# Nanobody designs against a Blautia DUF5659 protein

A helical tyrosine, flanked by acidic and other aromatic residues, marks the site studied here on a DUF5659 domain-containing protein from Blautia. The sequence used may represent just one domain of the protein.

Target sequence: MQKKFQKAGLIKMNDLKLNKELYKYEDIILVTKVFSHLALIEVEEDNNYWKCRFKNCRYNTEQTELEFENYLIDYINSKGRKNDHL

Starting nanobody (VHH, 120 residues): QVQLQESGGGLVQPGGSLRLSCTASESLFFILIMGWYRQISGKERELVARIFDYDDETDYSDSVKGRFTITRDNTKNTVYLQMNSLKRGDTAVYYCNARVFGGAPLQNIWGQGTQVTVSS

Backbone model:
Amino acid sequence: MQKKFQKAGLIKMNDLKLNKELYKYEDIILVTKVFSHLALIEVEEDNNYWKCRFKNCRYNTEQTELEFENYLIDYINSKGRKNDHL
Amino acid sequence: QVQLQESGGGLVQPGGSLRLSCTASESLFFILIMGWYRQISGKERELVARIFDYDDETDYSDSVKGRFTITRDNTKNTVYLQMNSLKRGDTAVYYCNARVFGGAPLQNIWGQGTQVTVSS
């Protein structure tokens, strides 16, 4: 007796994968602290990726993952501008 | 809803200084980035300076590097823009911005703007 339920507004928990060639562990860890009021973020290493699992999200998980990545990109770019031409 | 209170604009001679301040109201949302944008008459609003939450990493437009400094009060949702060596080209309306999370998609909250006029 299997019931197939239709979409019911479930919150999906997806791993965010960050390519190791593009993102440094130190920056990821710093941004997890920035987001600590929004989610518990666990970072695991894979061969090619930093895998970020978002738990206990205060708001929508998918939006939290998107903002996390956007913040991380902005942060990295800001540091690159300070170092100029390296 | 976050509201931004700006102050510190005014009239100043070239070479002078001004200090802008912006305080975010008590908030149900998380403030991730605060900063200053300006709108020179007839042009699009442009970034001046912004400061990231937590470690106070800063980002400046090239036109203000070395002359303007953004800082944050760690105990409050307040940022300051110290504007030194002002030039006539810095004349603009300066807007505080807060990038917040906790509503729909990412929200940008804007202040009403404060006029800075540099003229001799």

That tyrosine is the target's Tyr71. Numbering runs sequentially along each chain and follows no antibody scheme. All structures and binding changes came from a model's assessment of the predicted interface, and none was measured. Each mutant was made from the best design so far, called the template, and compared with it.

## 1. Leu106→Arg

Leu106→Arg, in CDR3, was predicted to improve binding greatly. The starting nanobody had no reliable placement on the target, so there were no earlier contacts to compare, and Arg106 itself made no consistent contact. A positive charge may have suited the neighbourhood of the target's Glu67, but the contacts did not establish a cause. This mutant became the template.

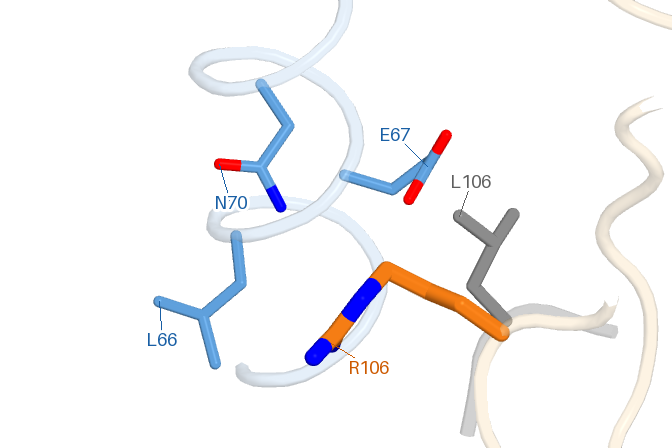
Leu106→Arg near the target's Leu66, Glu67 and Asn70, with the old side chain in gray, the new one in orange and target residues in blue. Dashes in these pictures mark polar contacts in a single prediction; only those that persist from model to model count as bonds in the text.

## 2. Phe30→Tyr

With Phe30→Tyr in CDR1, the nanobody was predicted to bind far worse. Phe30 had rested against the target's His37, Leu38, Arg58 and Tyr59, whereas the mutant could not be placed with confidence. Tyrosine adds only a hydroxyl, which may have lacked room or a polar partner in that arrangement. The template kept Phe30.

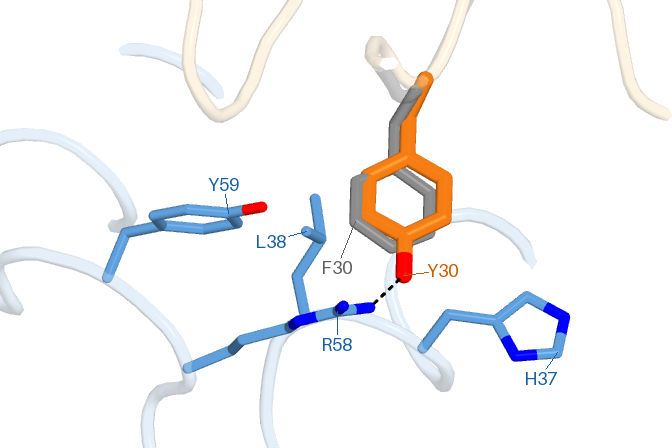
Phe30→Tyr with the target's His37, Leu38, Arg58 and Tyr59.

## 3. Phe30→Asn/Tyr54→Ala

Phe30→Asn/Tyr54→Ala was predicted to bind much better. In CDR1, Asn30 only grazed the target's Leu38 and Tyr59, giving up the packing of the phenylalanine. In CDR2, Tyr54 had lain against the target's Lys33 and Val34, while Ala54 settled among its Leu30, Tyr71 and Tyr75 and formed a backbone hydrogen bond to Tyr71.

The binder's Leu32 also gained a backbone hydrogen bond to Tyr71, Asp53 packed against the target's Val34, and Glu57 hydrogen-bonded to its Ser78. Removing two large rings may have let the loops sit closer to the helices, although neither edit was tested alone. Both were carried forward.

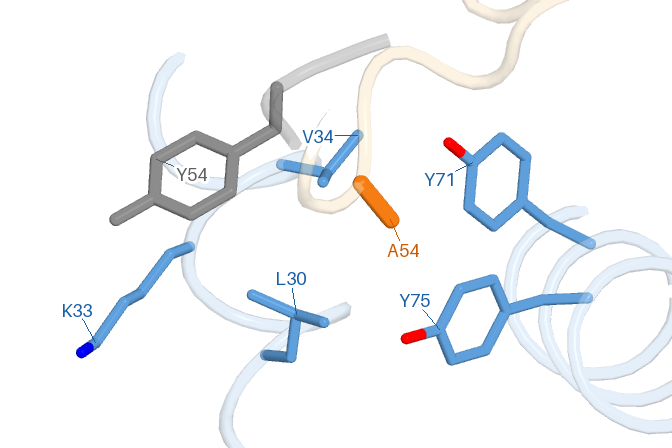
Tyr54→Ala with the target's Leu30, Lys33, Val34, Tyr71 and Tyr75.

## 4. Glu57→Asp

The CDR2 edit Glu57→Asp was predicted to impair binding severely. Glu57 had stretched along the target's Tyr75, Ser78 and Lys79, with a hydrogen bond to Ser78 and a salt bridge to Lys82. Aspartate, one methylene shorter, kept only the Tyr75 packing and the salt bridge. Hydrogen bonds from the binder's Leu32 to Tyr71 and Thr58 to Lys82 also disappeared. Charge alone was apparently insufficient without the reach, and Glu57 stayed.

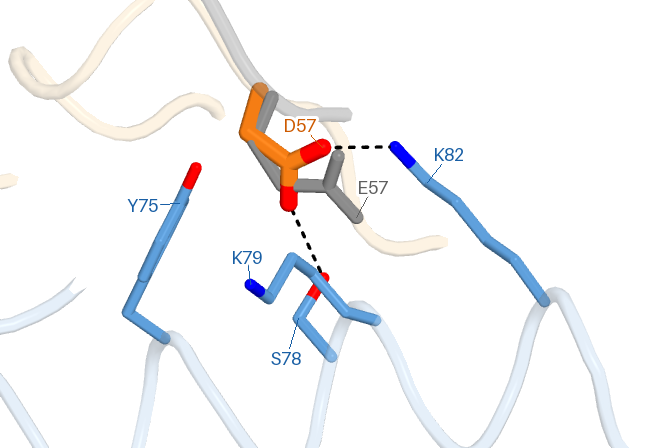
Glu57→Asp with the target's Tyr75, Ser78, Lys79 and Lys82.

## 5. Glu57→Leu/Ala104→Gly

Glu57→Leu/Ala104→Gly was predicted to bind worse. Leu57 preserved the packing against the target's Tyr75, Ser78 and Lys79, but a hydrocarbon side chain could supply neither the hydrogen bond nor the salt bridge. The binder's Thr58 lost its hydrogen bonds to Lys82, while Arg50 and Asp59 gained ones to Ser78. In CDR3, Gly104 brushed the target's Gln63 just as alanine had. The lost polar contacts were the likelier cause, and neither edit was kept.

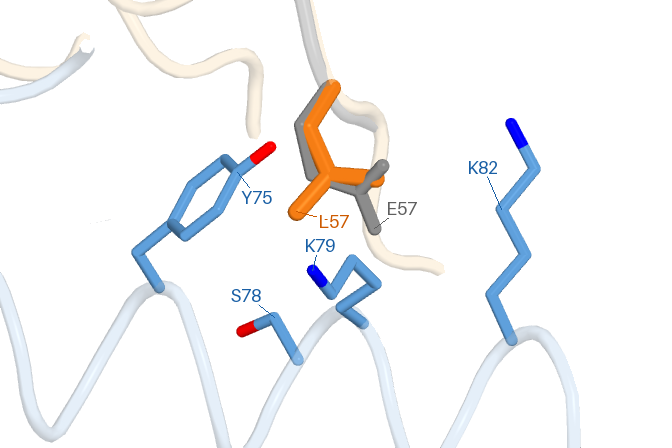
Glu57→Leu with the target's Tyr75, Ser78, Lys79 and Lys82.

## 6. Phe29→His/Asp55→Glu

For Phe29→His/Asp55→Glu, the prediction was much worse binding. Phe29 in CDR1 had packed against the target's His37, Leu38 and Arg58, but the more polar histidine made only a backbone hydrogen bond to His37. Glu55 in CDR2 lay against the target's Leu30, as aspartate had.

The binder's Arg50 traded its proximity to the target's Arg81 for packing and a salt bridge with Asp74, and Tyr60 gained a backbone hydrogen bond to Arg81. However, Leu32 lost its bond to the target's Tyr71. The CDR1 losses may have outweighed these gains, though the edits were not separated. The template was unchanged.

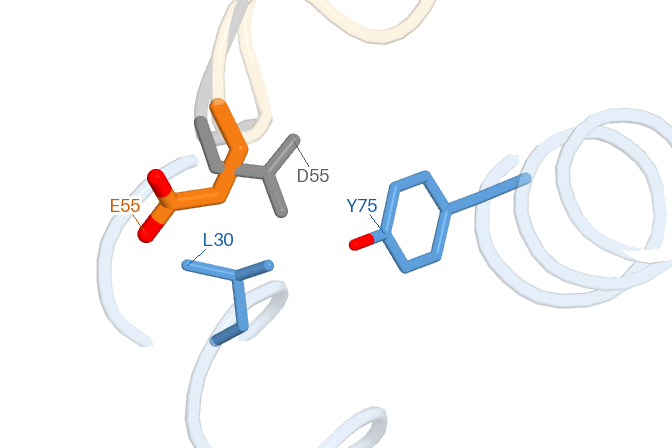
Asp55→Glu with the target's Leu30 and Tyr75.

## 7. Glu57→Leu/Pro105→Arg

Together, Glu57→Leu/Pro105→Arg were predicted to impair binding. Leu57 again packed along the target's Tyr75, Ser78 and Lys79 without glutamate's polar bonds, and the neighbouring hydrogen bonds rearranged as in mutant 5. Pro105 in CDR3 had lightly touched the target's Gln63, Glu67 and Asn70, whereas arginine found no lasting partner. The similar result with two different companion edits pointed toward Leu57 as the cause. The pair was dropped.

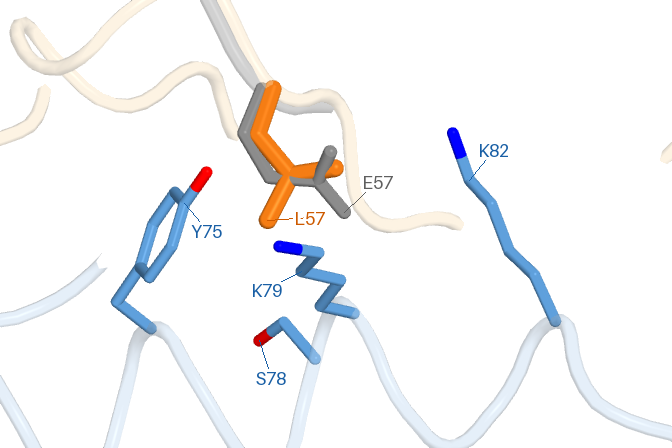
Glu57→Leu beside the target's Tyr75, Ser78, Lys79 and Lys82.

## 8. Leu32→Phe

Leu32→Phe, in CDR1, was predicted to bind far worse. Leucine had nestled against the target's Phe35, Glu67 and Tyr71, with a backbone hydrogen bond to Tyr71. The ring kept Phe35 and Tyr71 and reached Val34, His37 and Leu38, but lost Glu67 and the hydrogen bond. Its bulk probably displaced the loop, so touching more residues did not mean a better fit. Leu32 was retained.

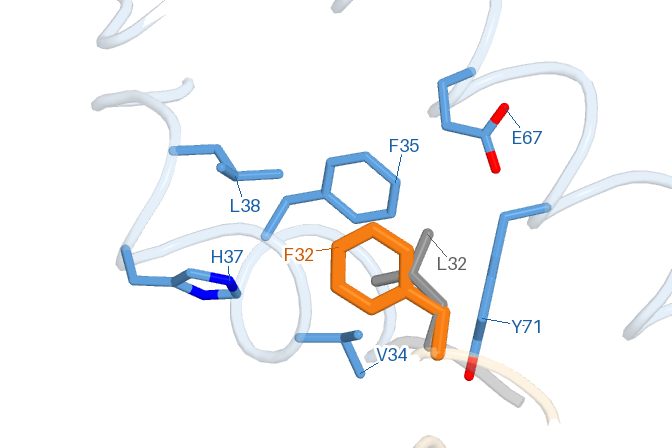
Leu32→Phe with the target's Val34, Phe35, His37, Leu38, Glu67 and Tyr71.

## 9. Leu32→Phe/Asp55→Thr

Binding was predicted to be much worse with Leu32→Phe/Asp55→Thr. Phe32 packed against the target's Val34, Phe35, Leu38, Glu67 and Tyr71, again without the backbone hydrogen bond. Thr55 added the target's Tyr75 to the existing Leu30 contact. Meanwhile, the binder's Ile33 came away from Tyr71, and Asp53 lost both its Val34 packing and its backbone bond to Tyr71. Phe32 had been enough for a large loss by itself, so threonine's own effect remained unclear. Neither edit went forward.

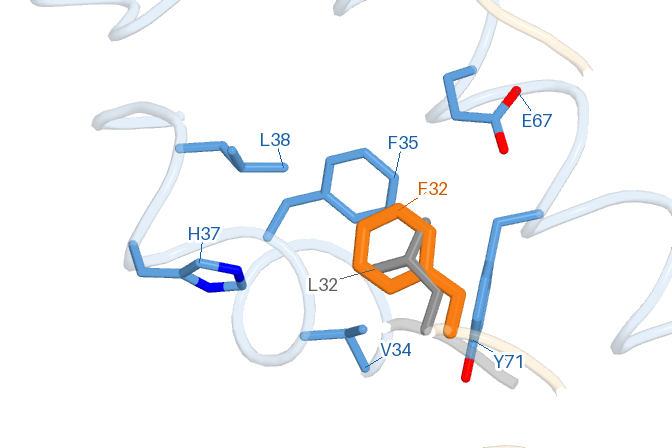
Leu32→Phe beside the target's Val34, Phe35, His37, Leu38, Glu67 and Tyr71.

## 10. Gly102→Thr/Gly103→Arg

The CDR3 pair Gly102→Thr/Gly103→Arg was predicted to impair binding. Position 102 skimmed the target's Tyr59 before and after. Gly103 had lightly touched Tyr59 and Gln63, while Arg103 packed against Tyr59 alone. These contacts did not explain the loss, though the loop may have needed backbone angles that glycine adopts most easily. Both glycines stayed.

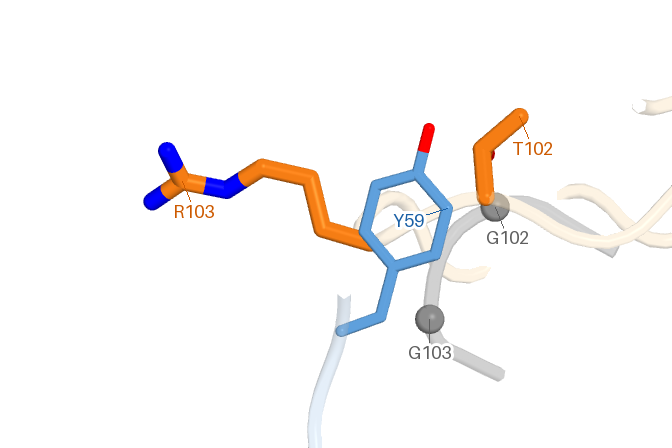
Gly102→Thr and Gly103→Arg with the target's Tyr59.

## 11. Glu57→Gly

Glu57→Gly was predicted to bind much worse. Without a side chain, position 57 lost its packing and polar bonds along the target's Tyr75, Ser78, Lys79 and Lys82. The binder's Arg106 gained packing and a salt bridge with the target's Glu67, which evidently did not compensate. The leucine mutants had kept the packing and lost less, suggesting that glutamate's carbon chain mattered as well as its carboxylate. The edit was discarded.

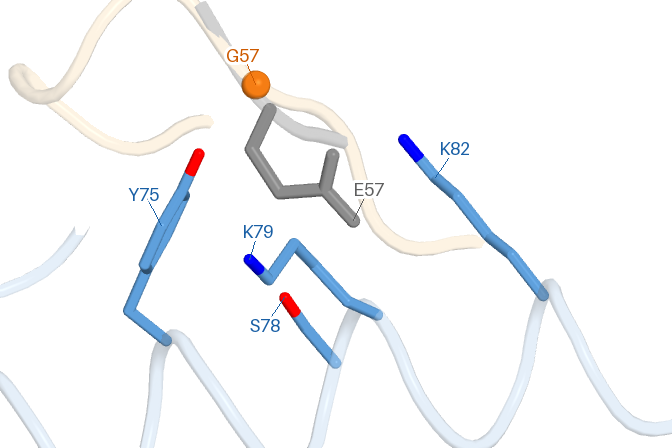
Glu57→Gly with the target's Tyr75, Ser78, Lys79 and Lys82.

## 12. Phe52→Leu

In CDR2, Phe52→Leu was predicted to impair binding heavily. Phe52 had covered the target's Tyr71, Asp74, Tyr75 and Ser78, which span two turns of a helix. The leucine mutant had no dependable binding position. Although also hydrophobic, leucine probably could not replace the broad, flat face of the ring beside the two tyrosines. Phe52 remained.

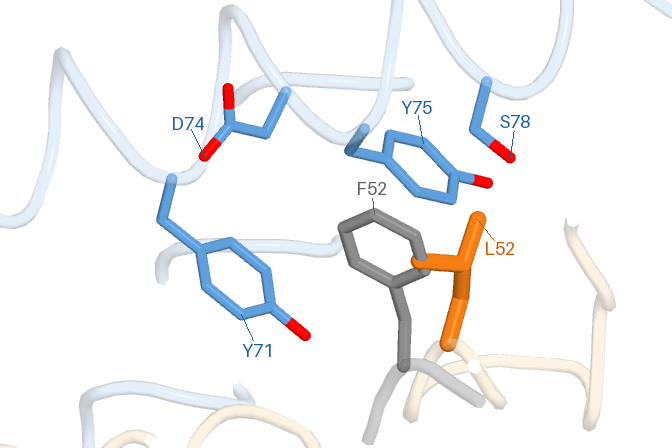
Phe52→Leu, with the mutant laid onto the template's pose, beside the target's Tyr71, Asp74, Tyr75 and Ser78.

## 13. Pro105→Phe

Pro105→Phe left predicted binding about the same. Proline's light contacts with the target's Gln63, Glu67 and Asn70 vanished, and the ring made no consistent ones in their place. This CDR3 position therefore seemed to contribute little, which fitted Leu57 being the main problem in mutant 7. The template kept proline.

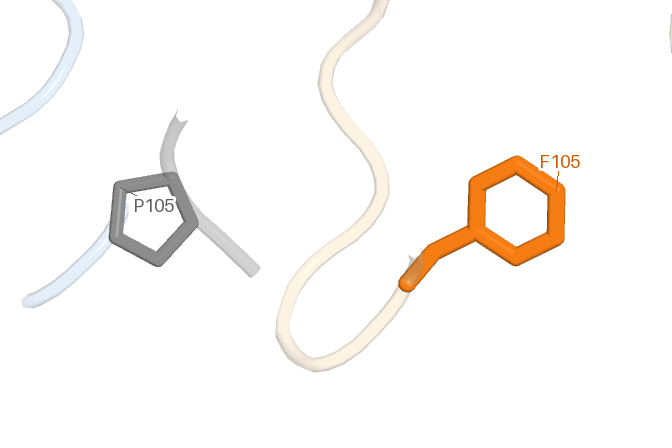
Pro105→Phe, with the template laid onto the mutant's pose and no target residue near enough to be drawn.

## 14. Arg50→Phe

With Arg50→Phe in CDR2, the nanobody was predicted to bind far worse. Arg50 had sat close to the target's Arg81, a normally unfavourable pairing of like charges, yet the phenylalanine mutant could not be docked confidently. That contact did not explain the result. Arginine may have helped balance the charge of the target's nearby Asp74, or a rigid ring may have fitted poorly. Arg50 was kept.

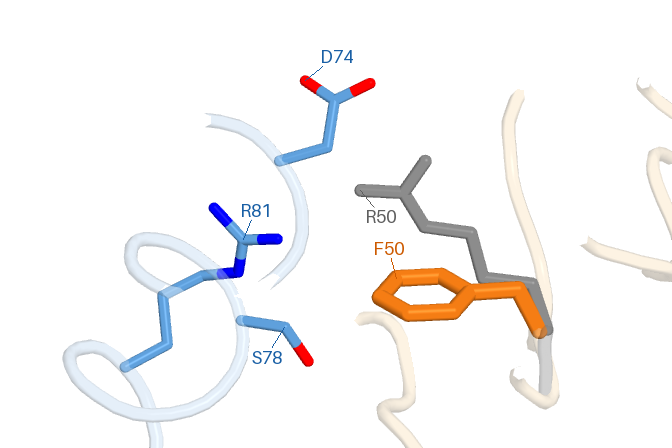
Arg50→Phe, with the mutant laid onto the template's pose, beside the target's Asp74, Ser78 and Arg81.

## 15. Phe52→Leu/Ala54→Val

Phe52→Leu/Ala54→Val was predicted to impair binding greatly. Leu52 packed against the target's Tyr71, Asp74 and Tyr75 but fell short of Ser78, and the binder's Asp59 also lost its Ser78 packing. Val54 retained all of alanine's contacts and added the target's Val34. Since Leu52 alone had caused a large loss, this showed only that valine did not rescue it. Both edits were set aside.

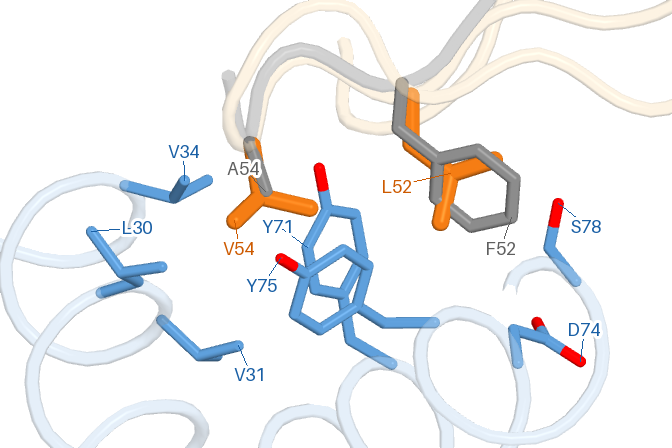
Phe52→Leu and Ala54→Val with the target's Leu30, Val31, Val34, Tyr71, Asp74, Tyr75 and Ser78.

## 16. Ile33→Leu/Asp59→Asn

The mutant carrying Ile33→Leu/Asp59→Asn was predicted to bind worse. Ile33 in CDR1 had packed against the target's Tyr71, which the differently branched leucine only grazed. Asp59 in CDR2 had packed against the target's Ser78 and formed a salt bridge with Arg81, while neutral asparagine merely brushed both. Either loss could have been responsible, and the template stayed as it was.

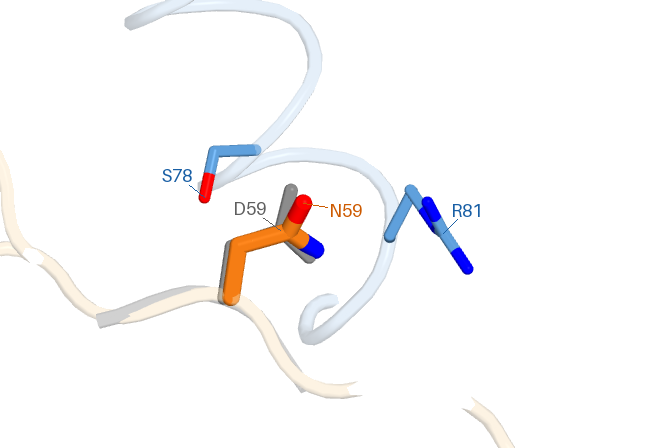
Asp59→Asn with the target's Ser78 and Arg81.

## 17. Asp53→Val/Asn108→Glu

Asp53→Val/Asn108→Glu was predicted to improve binding. In CDR2, Val53 kept aspartate's packing against the target's Val34 and the backbone hydrogen bond to Tyr71. Position 108 in CDR3 made no persistent contact before or after. A nonpolar side chain plausibly suited Val34 better than a carboxylate, which is costly to shield from water, but the gain could not be assigned to one edit. Both were adopted.

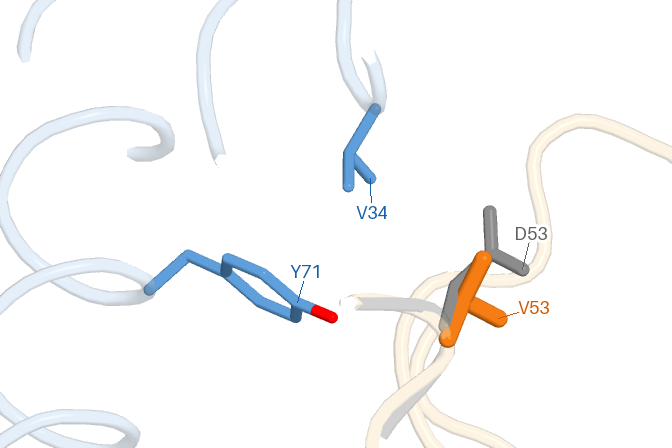
Asp53→Val with the target's Val34 and Tyr71.

## The final design and what the target favours

Mutant 17 was the best design overall. It carried Phe30→Asn/Asp53→Val/Tyr54→Ala/Leu106→Arg/Asn108→Glu, had a confidently modelled interface, and was predicted to bind far better than the starting nanobody.

Final sequence: QVQLQESGGGLVQPGGSLRLSCTASESLFNILIMGWYRQISGKERELVARIFVADDETDYSDSVKGRFTITRDNTKNTVYLQMNSLKRGDTAVYYCNARVFGGAPRQEIWGQGTQVTVSS

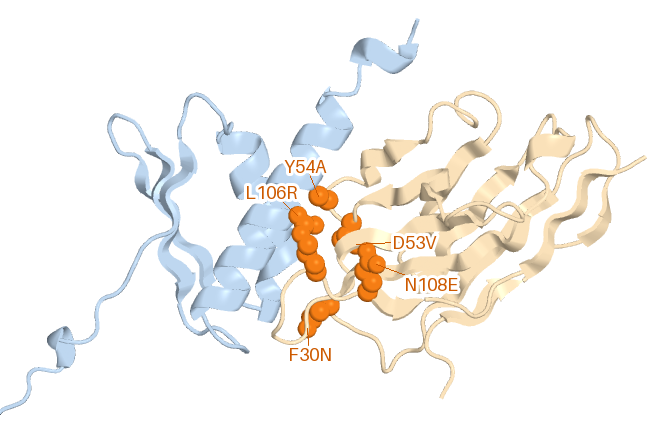
The whole final complex, with the target in pale blue, the binder in pale orange and side chains that differ from the start as orange spheres.

The predictions favoured a close fit around the target's Tyr71. The binder's Leu32, Val53 and Ala54 made backbone hydrogen bonds to it, while Ile33 and Phe52 packed against it. The preferred side chains were leucine at 32, an aromatic ring at 52 and, as parts of paired edits, small or nonpolar residues at 30, 53 and 54.

Farther along the helix, the models favoured a long acidic side chain at binder position 57, lying along the target's Tyr75, Ser78 and Lys79, and probably an acid at 59 facing Arg81. In the final model, CDR3 supplied the opposite charge: Arg99 formed salt bridges with the target's Glu67 and Asp74, and Arg106 with Asp74. The binder's Phe101 packed against the target's Leu38, Tyr59, Gln63, Thr64 and Glu67, although positions 99 and 101 were never varied.

The predictions argued against tyrosine at binder position 30, extra bulk at 32, leucine at 52, a shorter or uncharged residue at 57, and phenylalanine in place of Arg50. Less conclusively, they favoured keeping Phe29 and the glycines at 102 and 103. Added contacts elsewhere did not make up for losing hydrogen bonds to the target's Tyr71.